Tuning a helical minibinder against a putative ABC transporter ATP-binding protein

The starting design is a 67-residue minibinder that lays two helices against its target, a putative ABC transporter ATP-binding protein from Intrasporangiaceae.

The target sequence, which may be one domain of the protein: MAGALDTPADAGSPPPSATDPGARIALRDISARWSPERPLALDPLDLDLPVGEHLAIVGPNGSGKSTLLAVLARHLDPETGSYAIGEADALSTDLAATRRHYAVVDDTPHIFASTLRENLRFAAPGGNDAGDPRSAGVAVPDDELRDALRLAGLGEWLAGLPDGLDTRLGTGGRGISGGERARLGLARALVSGRPAILLDEPVAHLDSATAREVINDLVQASSTRTLVMVSHRDDGRDGFQHTVSLESPTRSV

The starting binder: MEEGRKEIESMIKFLWELYEDFEDESQAVLMHLKMTNPEAYKEFKPKAFEIYNAFHDILMALEELAR

Predicted starting complex, target first:
Amino acid sequence: MAGALDTPADAGSPPPSATDPGARIALRDISARWSPERPLALDPLDLDLPVGEHLAIVGPNGSGKSTLLAVLARHLDPETGSYAIGEADALSTDLAATRRHYAVVDDTPHIFASTLRENLRFAAPGGNDAGDPRSAGVAVPDDELRDALRLAGLGEWLAGLPDGLDTRLGTGGRGISGGERARLGLARALVSGRPAILLDEPVAHLDSATAREVINDLVQASSTRTLVMVSHRDDGRDGFQHTVSLESPTRSV
Amino acid sequence: MEEGRKEIESMIKFLWELYEDFEDESQAVLMHLKMTNPEAYKEFKPKAFEIYNAFHDILMALEELAR
């Protein structure tokens, strides 16, 4: 039996640190299209997002907001330009490693037919302890899950659940509102431990008052973590140090 | 007993890595469909979620056995 992976177990450790802020994100002359036969979906742009800072990408539908987010997430290769994460050229770095720099939360986060605890734990695949055979999120303590829910604005909601973290969700479980679903996606992203969070229309299905609450709570919960939010709505941009306003790509004449 | 636990733990690691690869690729495909073929996006997103549920179910069952 070679290759002993049994590093000595650390003595009881403090909660996972919020001092893992990720890396600076830099785009230069980035443009993109979804296929060679389609026009540009994103006109060339520059972006410099310092570590731990928050970017709102706004603009009308069809302006390239989701395209920019897809480029960041390495779901779409840019046509031009360069993309750096810290010191690394993201476009020549291993694809999986670059993608896992981000926790991506879309407008209708997936909810497992399982307990609330497991819906959160499944997002934390042992990312802080490579080689942990229990990497499927089982190691994340309940107090960390409760903290993530509180930071996502679900603390009072959790306190009102008779079964707490054992509450069943998804098919056959307790129904959740659009606001609760959006906040659960955020909580899951917080539990993931990934350096940056990408939010694709996180409040698209919410009324304006709920949307502002969710965005305000998100900004507070991510105060030390890099955050990129795509939204066609203008609600709640106050907590974002950077705003990129996109317009429909320039037509070729 | 201990050897049975090792086999279960090996399967958990394998399935978790496979799930992560599937999730990574499926999210990229779903983003493309969202932008290029919205009808296909609406059809295939819940199917991808069914597969995520299946990975979750088998991983949870194996973790219970390994306990």
């Amino acid at each position: 039996m070679a290759g002993a992976l049994d590093t000595p177990a650390d003595a009881g450790s403090p909660p996972p640190s919020a001092t893992d802020p990720g890396a600076r994100i830099a785009l230069r002359d980035i443009s993109a299209r979804w296929s060679p036969e389609r026009p540009l979906a994103l006109d060339p742009l520059d972006l410099d997002l310092p570590v731990g800072e928050h970017l709102a990408i706004v603009g009308p539908n069809g302006s390239g907001k989701s395209t920019l987010l897809a480029v960041l997430a390495r779901h779409l290769d840019p046509e031009t330009g360069s993309y750096a994460i810290g010191e690394a050229d993201a476009l020549s770095t291993d694809l999986a490693a670059t993608r896992r720099h981000y926790a991506v939360v879309d407008d209708t986060p997936h909810i497992f037919a399982s307990t609330l605890r497991e819906n959160l734990r499944f997002a934390a695949p042992g990312g802080n302890d490579a080689g942990d055979p229990r990497s499927a999120g089982v190691a994340v303590p309940d107090d960390e899950l409760r903290d993530a829910l509180r930071l996502a604005g679900l603390g009072e909601w959790l306190a009102g659940l008779p079964d707490g973290l054992d509450t069943r969700l998804g098919t056959g479980g307790r129904g959740i509102s659009g606001g609760e679903r959006a906040r659960l996606g955020l909580a899951r992203a917080l539990v993931s431990g990934r350096p940056a969070i990408l939010l694709d229309e996180p409040v698209a299905h919410l009324d304006s008052a709920t949307a502002r609450e969710v965005i305000n709570d998100l900004v507070q919960a991510s105060s030390t973590r890099t955050l990129v939010m795509v939204s066609h709505r203008d609600d709640g941009r106050d907590g974002f140090q950077h705003t990129v306003s996109l317009e429909s790509p320039t037509r070729s004449v | 007993m201990e050897e049975g636990r090792k086999e279960i733990e090996s399967m958990i690691k394998f399935l978790w890595e496979l799930y992560e690869d599937f999730e990574d690729e499926s999210q990229a495909v779903l983003m493309h469909l969202k932008m290029t073929n919205p009808e296909a996006y609406k059809e295939f997103k819940p199917k991808a979620f069914e597969i995520y549920n299946a990975f979750h179910d088998i991983l949870m069952a194996l973790e219970e056995l390994a306990r």

Every structure and binding outcome here is a computer prediction, not a measurement.

Binder helix 1 has an acidic middle, where Glu20, Asp21 and Asp24 form salt bridges with target Arg100 and Glu25 pairs with target Arg99. Further along, binder Ala28, Met31, His32, Met35 and Thr36 cover a patch around target Trp34 and His75. On helix 2, binder Phe49, Tyr52 and Asn53 meet target His110. The helices converge on target Phe122, which is surrounded by binder Trp16, Tyr19, His56 and Leu59.

Each trial edits the best binder so far, called the parent, and is compared with it.

Trial 1. Tyr19Ile with Tyr52Ser is expected to reduce affinity. Binder Ile19 still touches target Phe122, but position 52 moves from target His110 to Phe112, and the binder shifts. Smaller side chains probably fill the space less well than the two rings, though neither edit is tested alone.

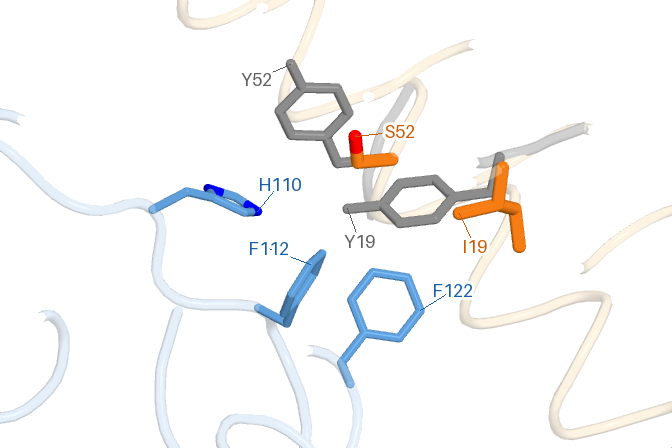
Tyr19Ile and Tyr52Ser near target His110, Phe112 and Phe122, with old side chains in gray, new ones in orange and target residues in blue. Only one of the repeated predictions is pictured each time, with dashes for its possible hydrogen bonds; the description keeps to bonds found in a majority of the models.

Trial 2. With Tyr19Trp and Tyr52Met, the modelled interaction gets weaker. The tryptophan reaches target Phe112 as well as Phe122, while the methionine trades target His110 for Phe112. Extra aromatic contact is not enough here, perhaps because the ring at binder position 52 is again missing.

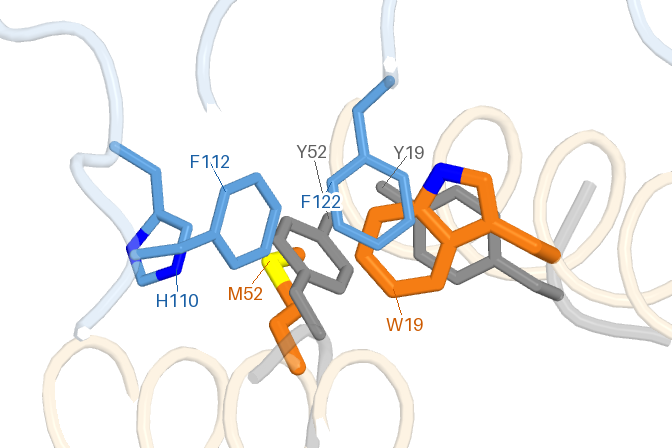
Tyr19Trp and Tyr52Met beside target His110, Phe112 and Phe122.

Trial 3. Glu25Gln and Ala28Ile make predicted affinity fall sharply. The neutral glutamine gives up the salt bridge to target Arg99 and only grazes Leu95, while the isoleucine stays on target His75. Binder Asp21 and Asp24 also lose their bridges to target Arg100. The missing charge is a plausible cause, but so is crowding by the branched isoleucine.

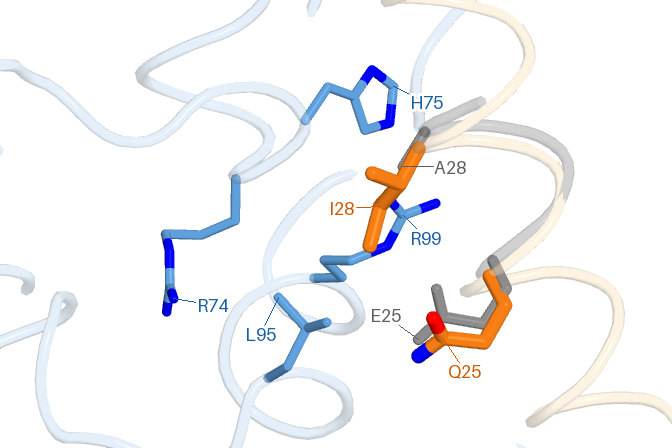
Glu25Gln and Ala28Ile with target His75, Leu95 and Arg99.

Trial 4. Asp24Trp plus His56Leu is disfavored by the calculation. The tryptophan leaves target Arg100 to lie across Ala73, His75, Leu95 and Arg99. The leucine retains target Phe112 and Phe122 but cannot make histidine's hydrogen bond to Ser114. The binder moves, and its Glu20, Asp21 and Glu25 lose their salt bridges, so the new hydrophobic surface seems a poor exchange for the polar contacts.

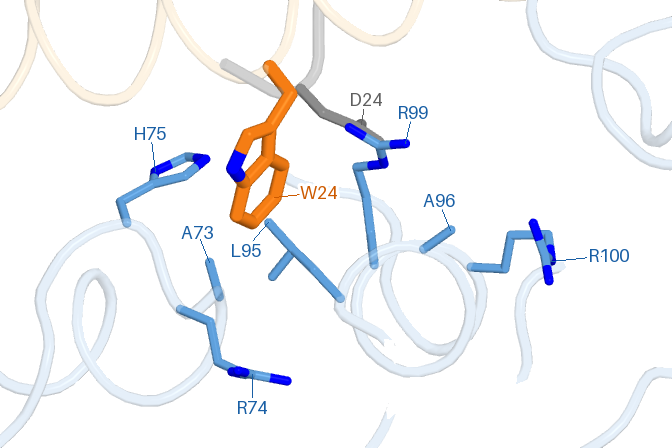
Asp24Trp among target Ala73, His75, Leu95, Arg99 and Arg100.

Trial 5. Predicted affinity falls with Tyr19Phe and Thr36Asp. Phenylalanine keeps the contact with target Phe122. Aspartate gains a salt bridge to target Arg38, but loses threonine's packing against Trp34 and Arg38 and its backbone hydrogen bond. Binder Leu59 also slips off target Phe122, and binder Met31 off target His75. A surface charge pair, which competes with water, may not repay that lost packing.

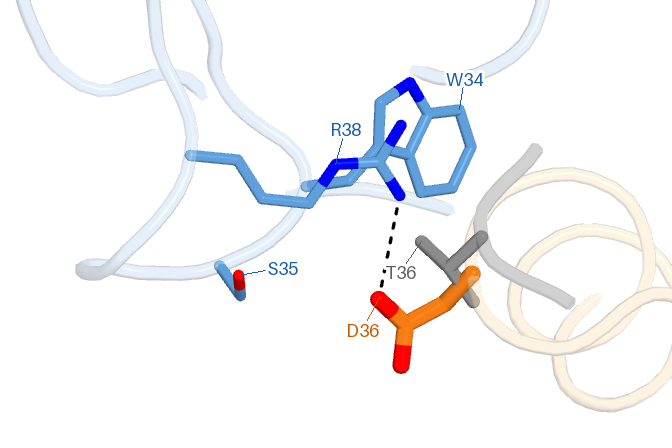
Thr36Asp next to target Trp34, Ser35 and Arg38.

Trial 6. Asp24Gln and Met35Ser leave predicted affinity about the same. Glutamine replaces the bridge to target Arg100 with a hydrogen bond to His75 and contact with Arg99, and serine stays against target Trp34, adding a hydrogen bond. Binder Asp21 loses target Arg100, while binder Glu20 picks up target Arg194. These exchanges appear to cancel, and the starting design remains the parent.

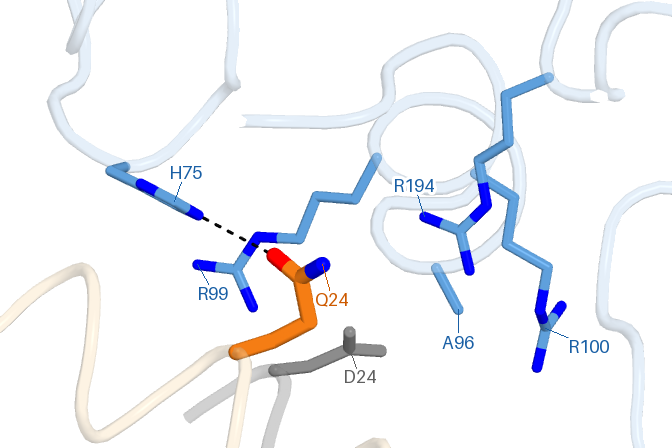
Asp24Gln with target His75, Arg99, Arg100 and Arg194.

Trial 7. Leu59Ile with Met60Leu is expected to enhance affinity. Binder position 59 stays on target Phe122, and position 60, previously resting on target Glu118 alone, now reaches Phe122 too. Binder His56 settles against target Ser114 and Glu118, and binder Glu63 bridges to target Arg121. A snugger aliphatic rim around the phenyl ring is a likely explanation. Both edits go into the parent.

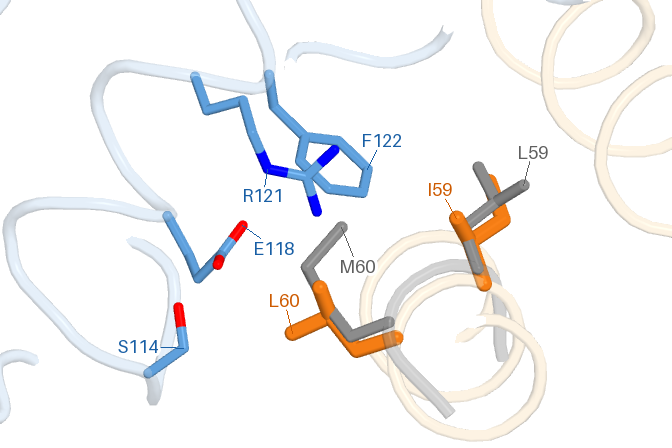
Leu59Ile and Met60Leu facing target Glu118, Arg121 and Phe122.

Trial 8. Asp24Gly makes little difference to the modelled interaction. The bridge to target Arg100 disappears with the side chain, leaving only glancing contact with His75 and Arg99. As the binder shifts, its Trp16 finds target Pro125 and its Glu20 finds target Arg194, while other contacts lapse. Binder Asp24 looks dispensable in this parent, but the edit is not kept.

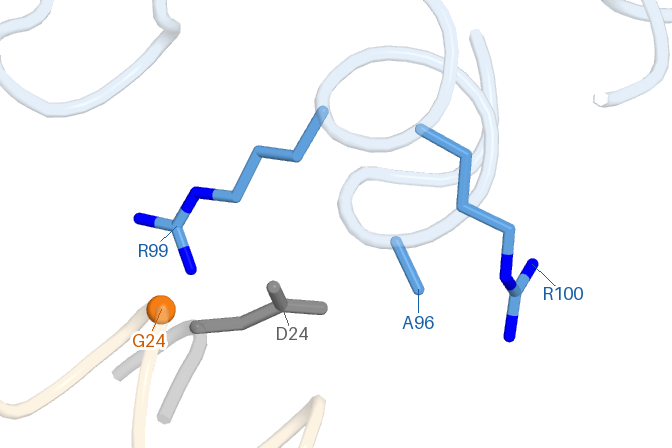
Asp24Gly near target Ala96, Arg99 and Arg100.

Trial 9. Glu9Asp and Tyr19Val are strongly disfavored by the calculation. Neither acid at binder position 9 has a steady partner, so suspicion falls on the valine. It still touches target Phe122, but binder Ile59 no longer does, and binder His56 loses its packing against target Ser114. A short, branched residue may support this cluster poorly, and valine is also a weak helix former.

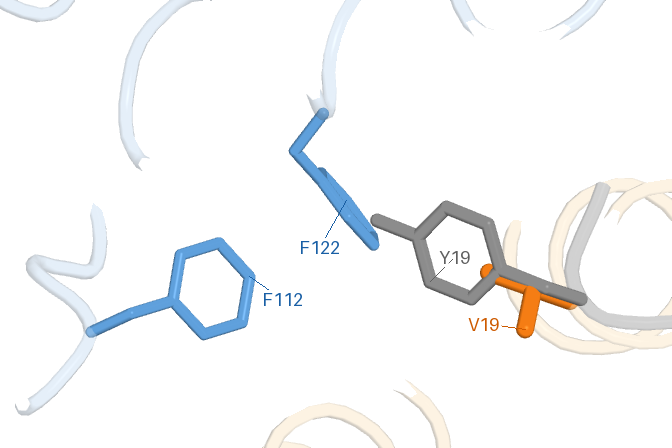
Tyr19Val beside target Phe112 and Phe122.

Trial 10. With Glu20Pro and Ala28Arg, predicted affinity falls. Proline loses the salt bridge to target Arg100 and a hydrogen bond to Asn128. Arginine keeps contact with target His75 but brings a positive charge close to Arg99. Repulsion, a helix strained by proline, or both could be responsible.

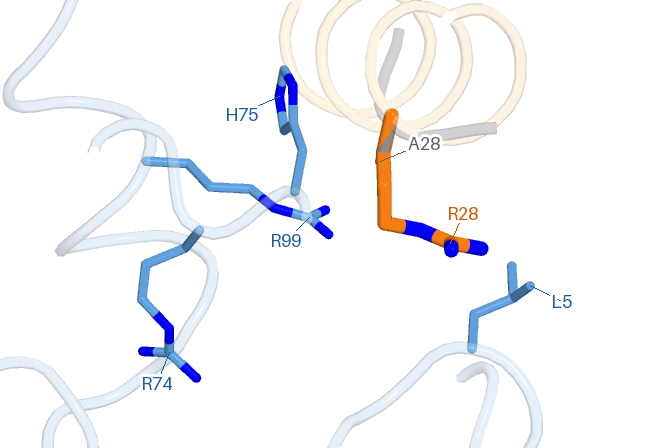
Ala28Arg with target Arg74, His75 and Arg99.

Trial 11. Glu9Trp leaves the modelled interaction essentially unchanged. Where glutamate has no lasting contact, tryptophan lies against target Gly131, Asp132 and Pro133, although binder Glu20 loses its bridge to target Arg100. Added surface at this edge seems to buy little overall, and the parent stands.

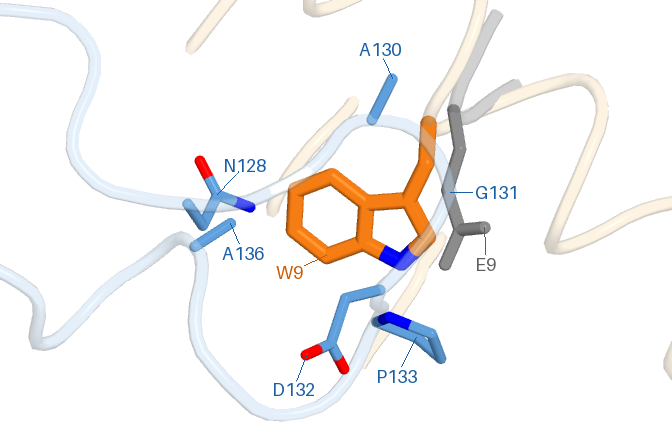
Glu9Trp alongside target Gly131, Asp132 and Pro133.

Trial 12. The pair Lys13Arg and Thr36Gln is neither favored nor disfavored by the calculation. Binder position 13 only brushes the target with either residue. Glutamine preserves the packing against target Trp34 and Arg38 and hydrogen bonds to the Trp34 backbone. Set beside trial 5, this suggests that packing matters more than charge at binder position 36. Neither edit is carried forward.

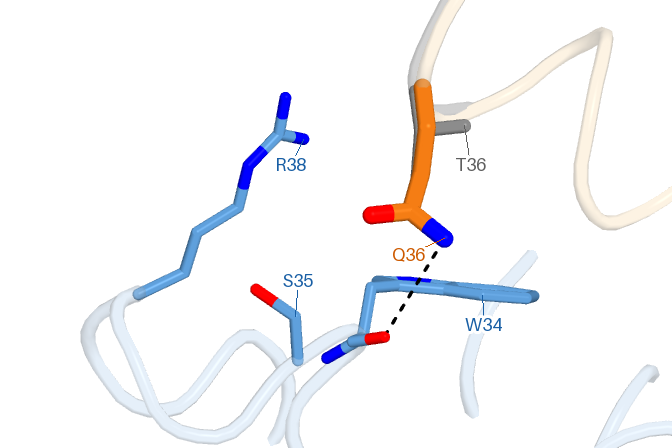
Thr36Gln next to target Trp34, Ser35 and Arg38.

Trial 13. Met35Gln with Leu60Tyr is expected to reduce affinity greatly. Glutamine stays on target Trp34, whereas tyrosine keeps target Glu118 but loses Phe122. The bridge from binder Glu63 to target Arg121 also breaks. Since a polar residue at binder position 35 is tolerated in trial 6, the bulky tyrosine is the likelier cause.

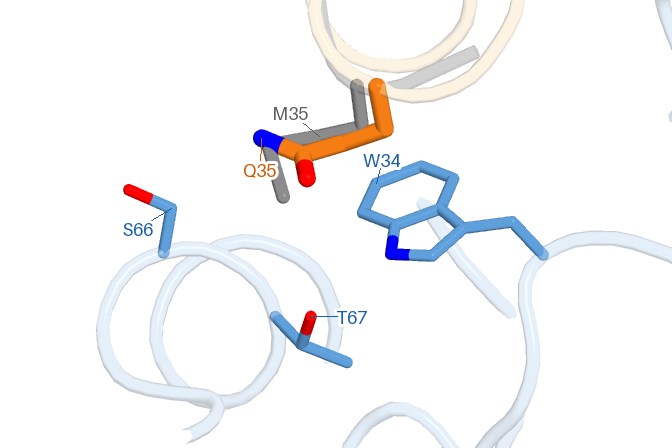
Met35Gln near target Trp34, Ser66 and Thr67.

Trial 14. Phe49Ile makes predicted affinity rise. Both side chains lean on target His110, so the local contact does not explain the gain. Further away, binder Trp16 gains contact with target Arg121 and a hydrogen bond to the Ala124 backbone, and binder Asp24 pairs with target Arg194. Binder Tyr52 leaves target His110, and binder Lys34 leaves target Asp200. The smaller residue may let the helices seat better, and it joins the parent.

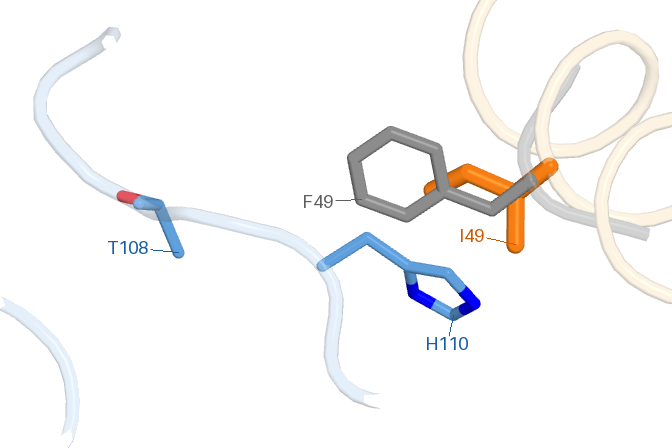
Phe49Ile beside target Thr108 and His110.

Trial 15. The modelled interaction gets weaker with Ile12Glu and Phe55Met. The original residues only skim target Val138 and Phe122, respectively, and their replacements make no steady contact. Binder Trp16 loses its newly gained contacts, and binder Asp21 its salt bridge. The two hydrophobic residues may serve mainly to brace the interface from behind.

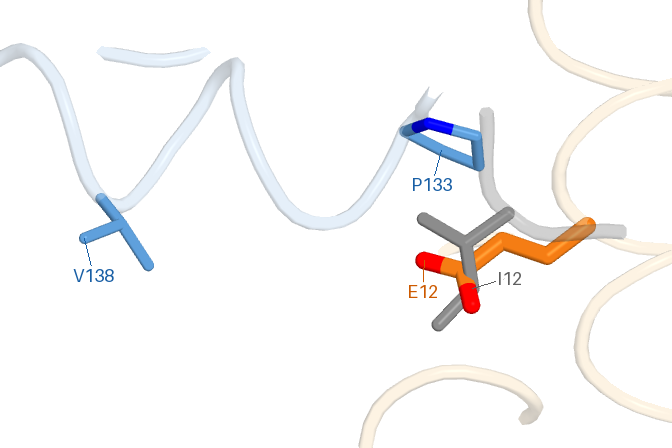
Ile12Glu near target Pro133 and Val138.

Trial 16. Gln27Phe and His56Tyr send predicted affinity steeply down. In the parent, Gln27 lightly touches target His75 and Val104, while His56 nestles among target Phe112, Ser114, Glu118 and Phe122. The edited binder cannot be placed reliably, so there are no new contacts to interpret. Tyrosine may be too large for the histidine's site, but that is a guess.

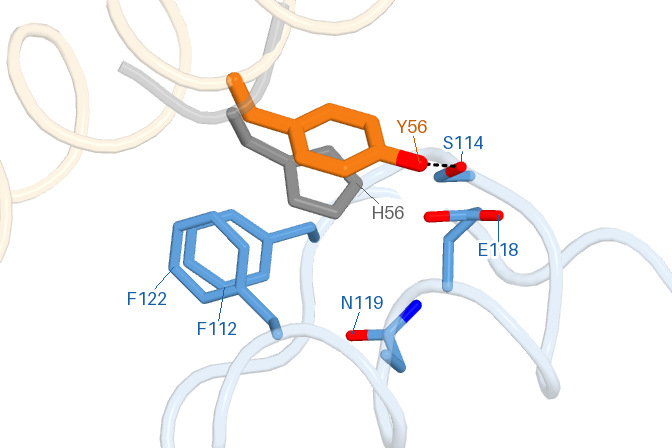
His56Tyr with target Phe112, Ser114, Glu118 and Phe122.

Trial 17. With Glu20His and Glu25Asp, the modelled interaction gets stronger. In this parent, Glu20 lies against target Pro125 and hydrogen bonds to the Gly126 backbone. Histidine instead bonds to the backbone of target Phe122 and Ala124 and rests on Ala123. Its ring can donate hydrogen bonds, which may suit this stretch better than a carboxylate does. Aspartate preserves the bridge to target Arg99. The contributions cannot be separated, and both edits are kept.

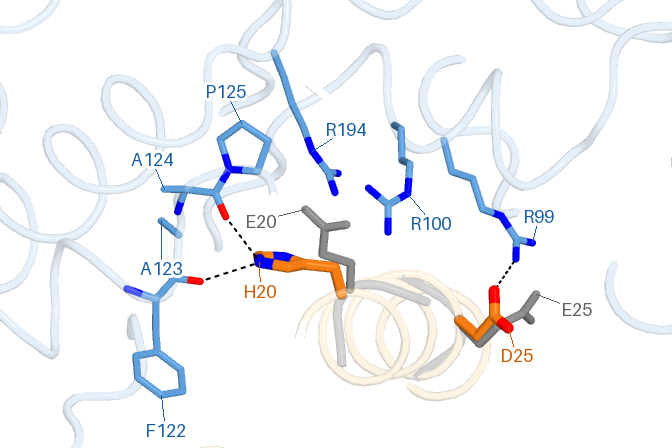
Glu20His and Glu25Asp with target Arg99, Phe122, Ala123 and Ala124.

Trial 18. His56Tyr plus Leu60Glu is heavily disfavored by the calculation. Tyrosine still hydrogen bonds to target Ser114 but loses Glu118 and Phe122, and glutamate abandons leucine's contacts with those same target residues. The binder shifts, pulling its Trp16 away from target Arg121, Ala124 and Gly126. The damage probably comes from loosening the cluster around target Phe122, perhaps with repulsion between the new acid and target Glu118.

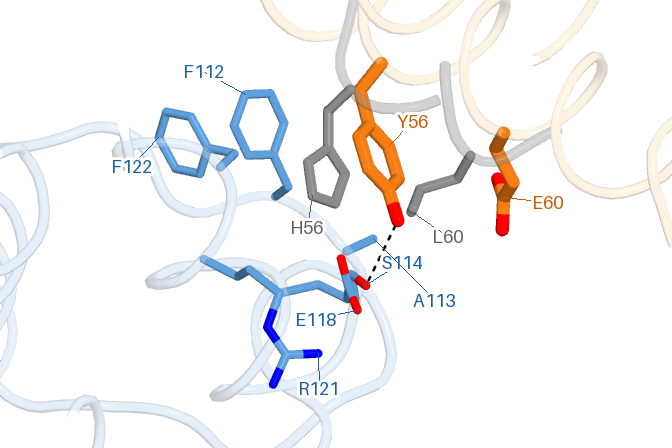
His56Tyr and Leu60Glu facing target Phe112, Ser114, Glu118 and Phe122.

The best design is the one from trial 17, carrying Glu20His, Glu25Asp, Phe49Ile, Leu59Ile and Met60Leu. Its predicted affinity is far above that of the start, and its interface is modelled with confidence.

The final binder: MEEGRKEIESMIKFLWELYHDFEDDSQAVLMHLKMTNPEAYKEFKPKAIEIYNAFHDIILALEELAR

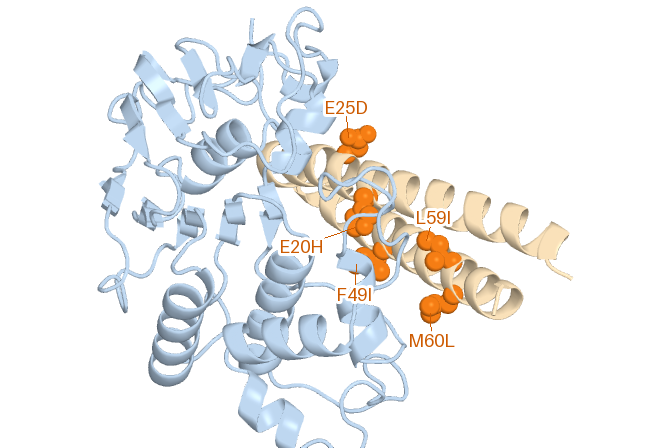
The final complex, with the target in pale blue, the binder in pale orange and the side chains changed from the start as orange spheres.

Against this target, the predictions chiefly favor a close fit around target Phe122 and Phe112. That means medium aliphatic residues at binder positions 59 and 60, histidine at 56 bonding to target Ser114, and binder Trp16 and His20 engaging the backbone around target Ala124. Every trial replacing binder Tyr19, Tyr52 or His56 is disfavored, although each includes a second edit. Isoleucine is preferred to phenylalanine at binder position 49, the only gain traced to a single edit.

Along helix 1, the favored designs keep acids at binder positions 21 and 25 facing target Arg100 and Arg99, a small residue at 28 against target His75, and an uncharged residue at 36 that can lie on target Trp34. Binder position 24 is more forgiving, and tryptophan at 9 adds no clear benefit. With the caution that paired edits require, the predictions argue against tyrosine at binder position 56, bulk or negative charge at 60, positive charge near target Arg99, proline within helix 1, and replacing the binder's supporting Ile12 and Phe55.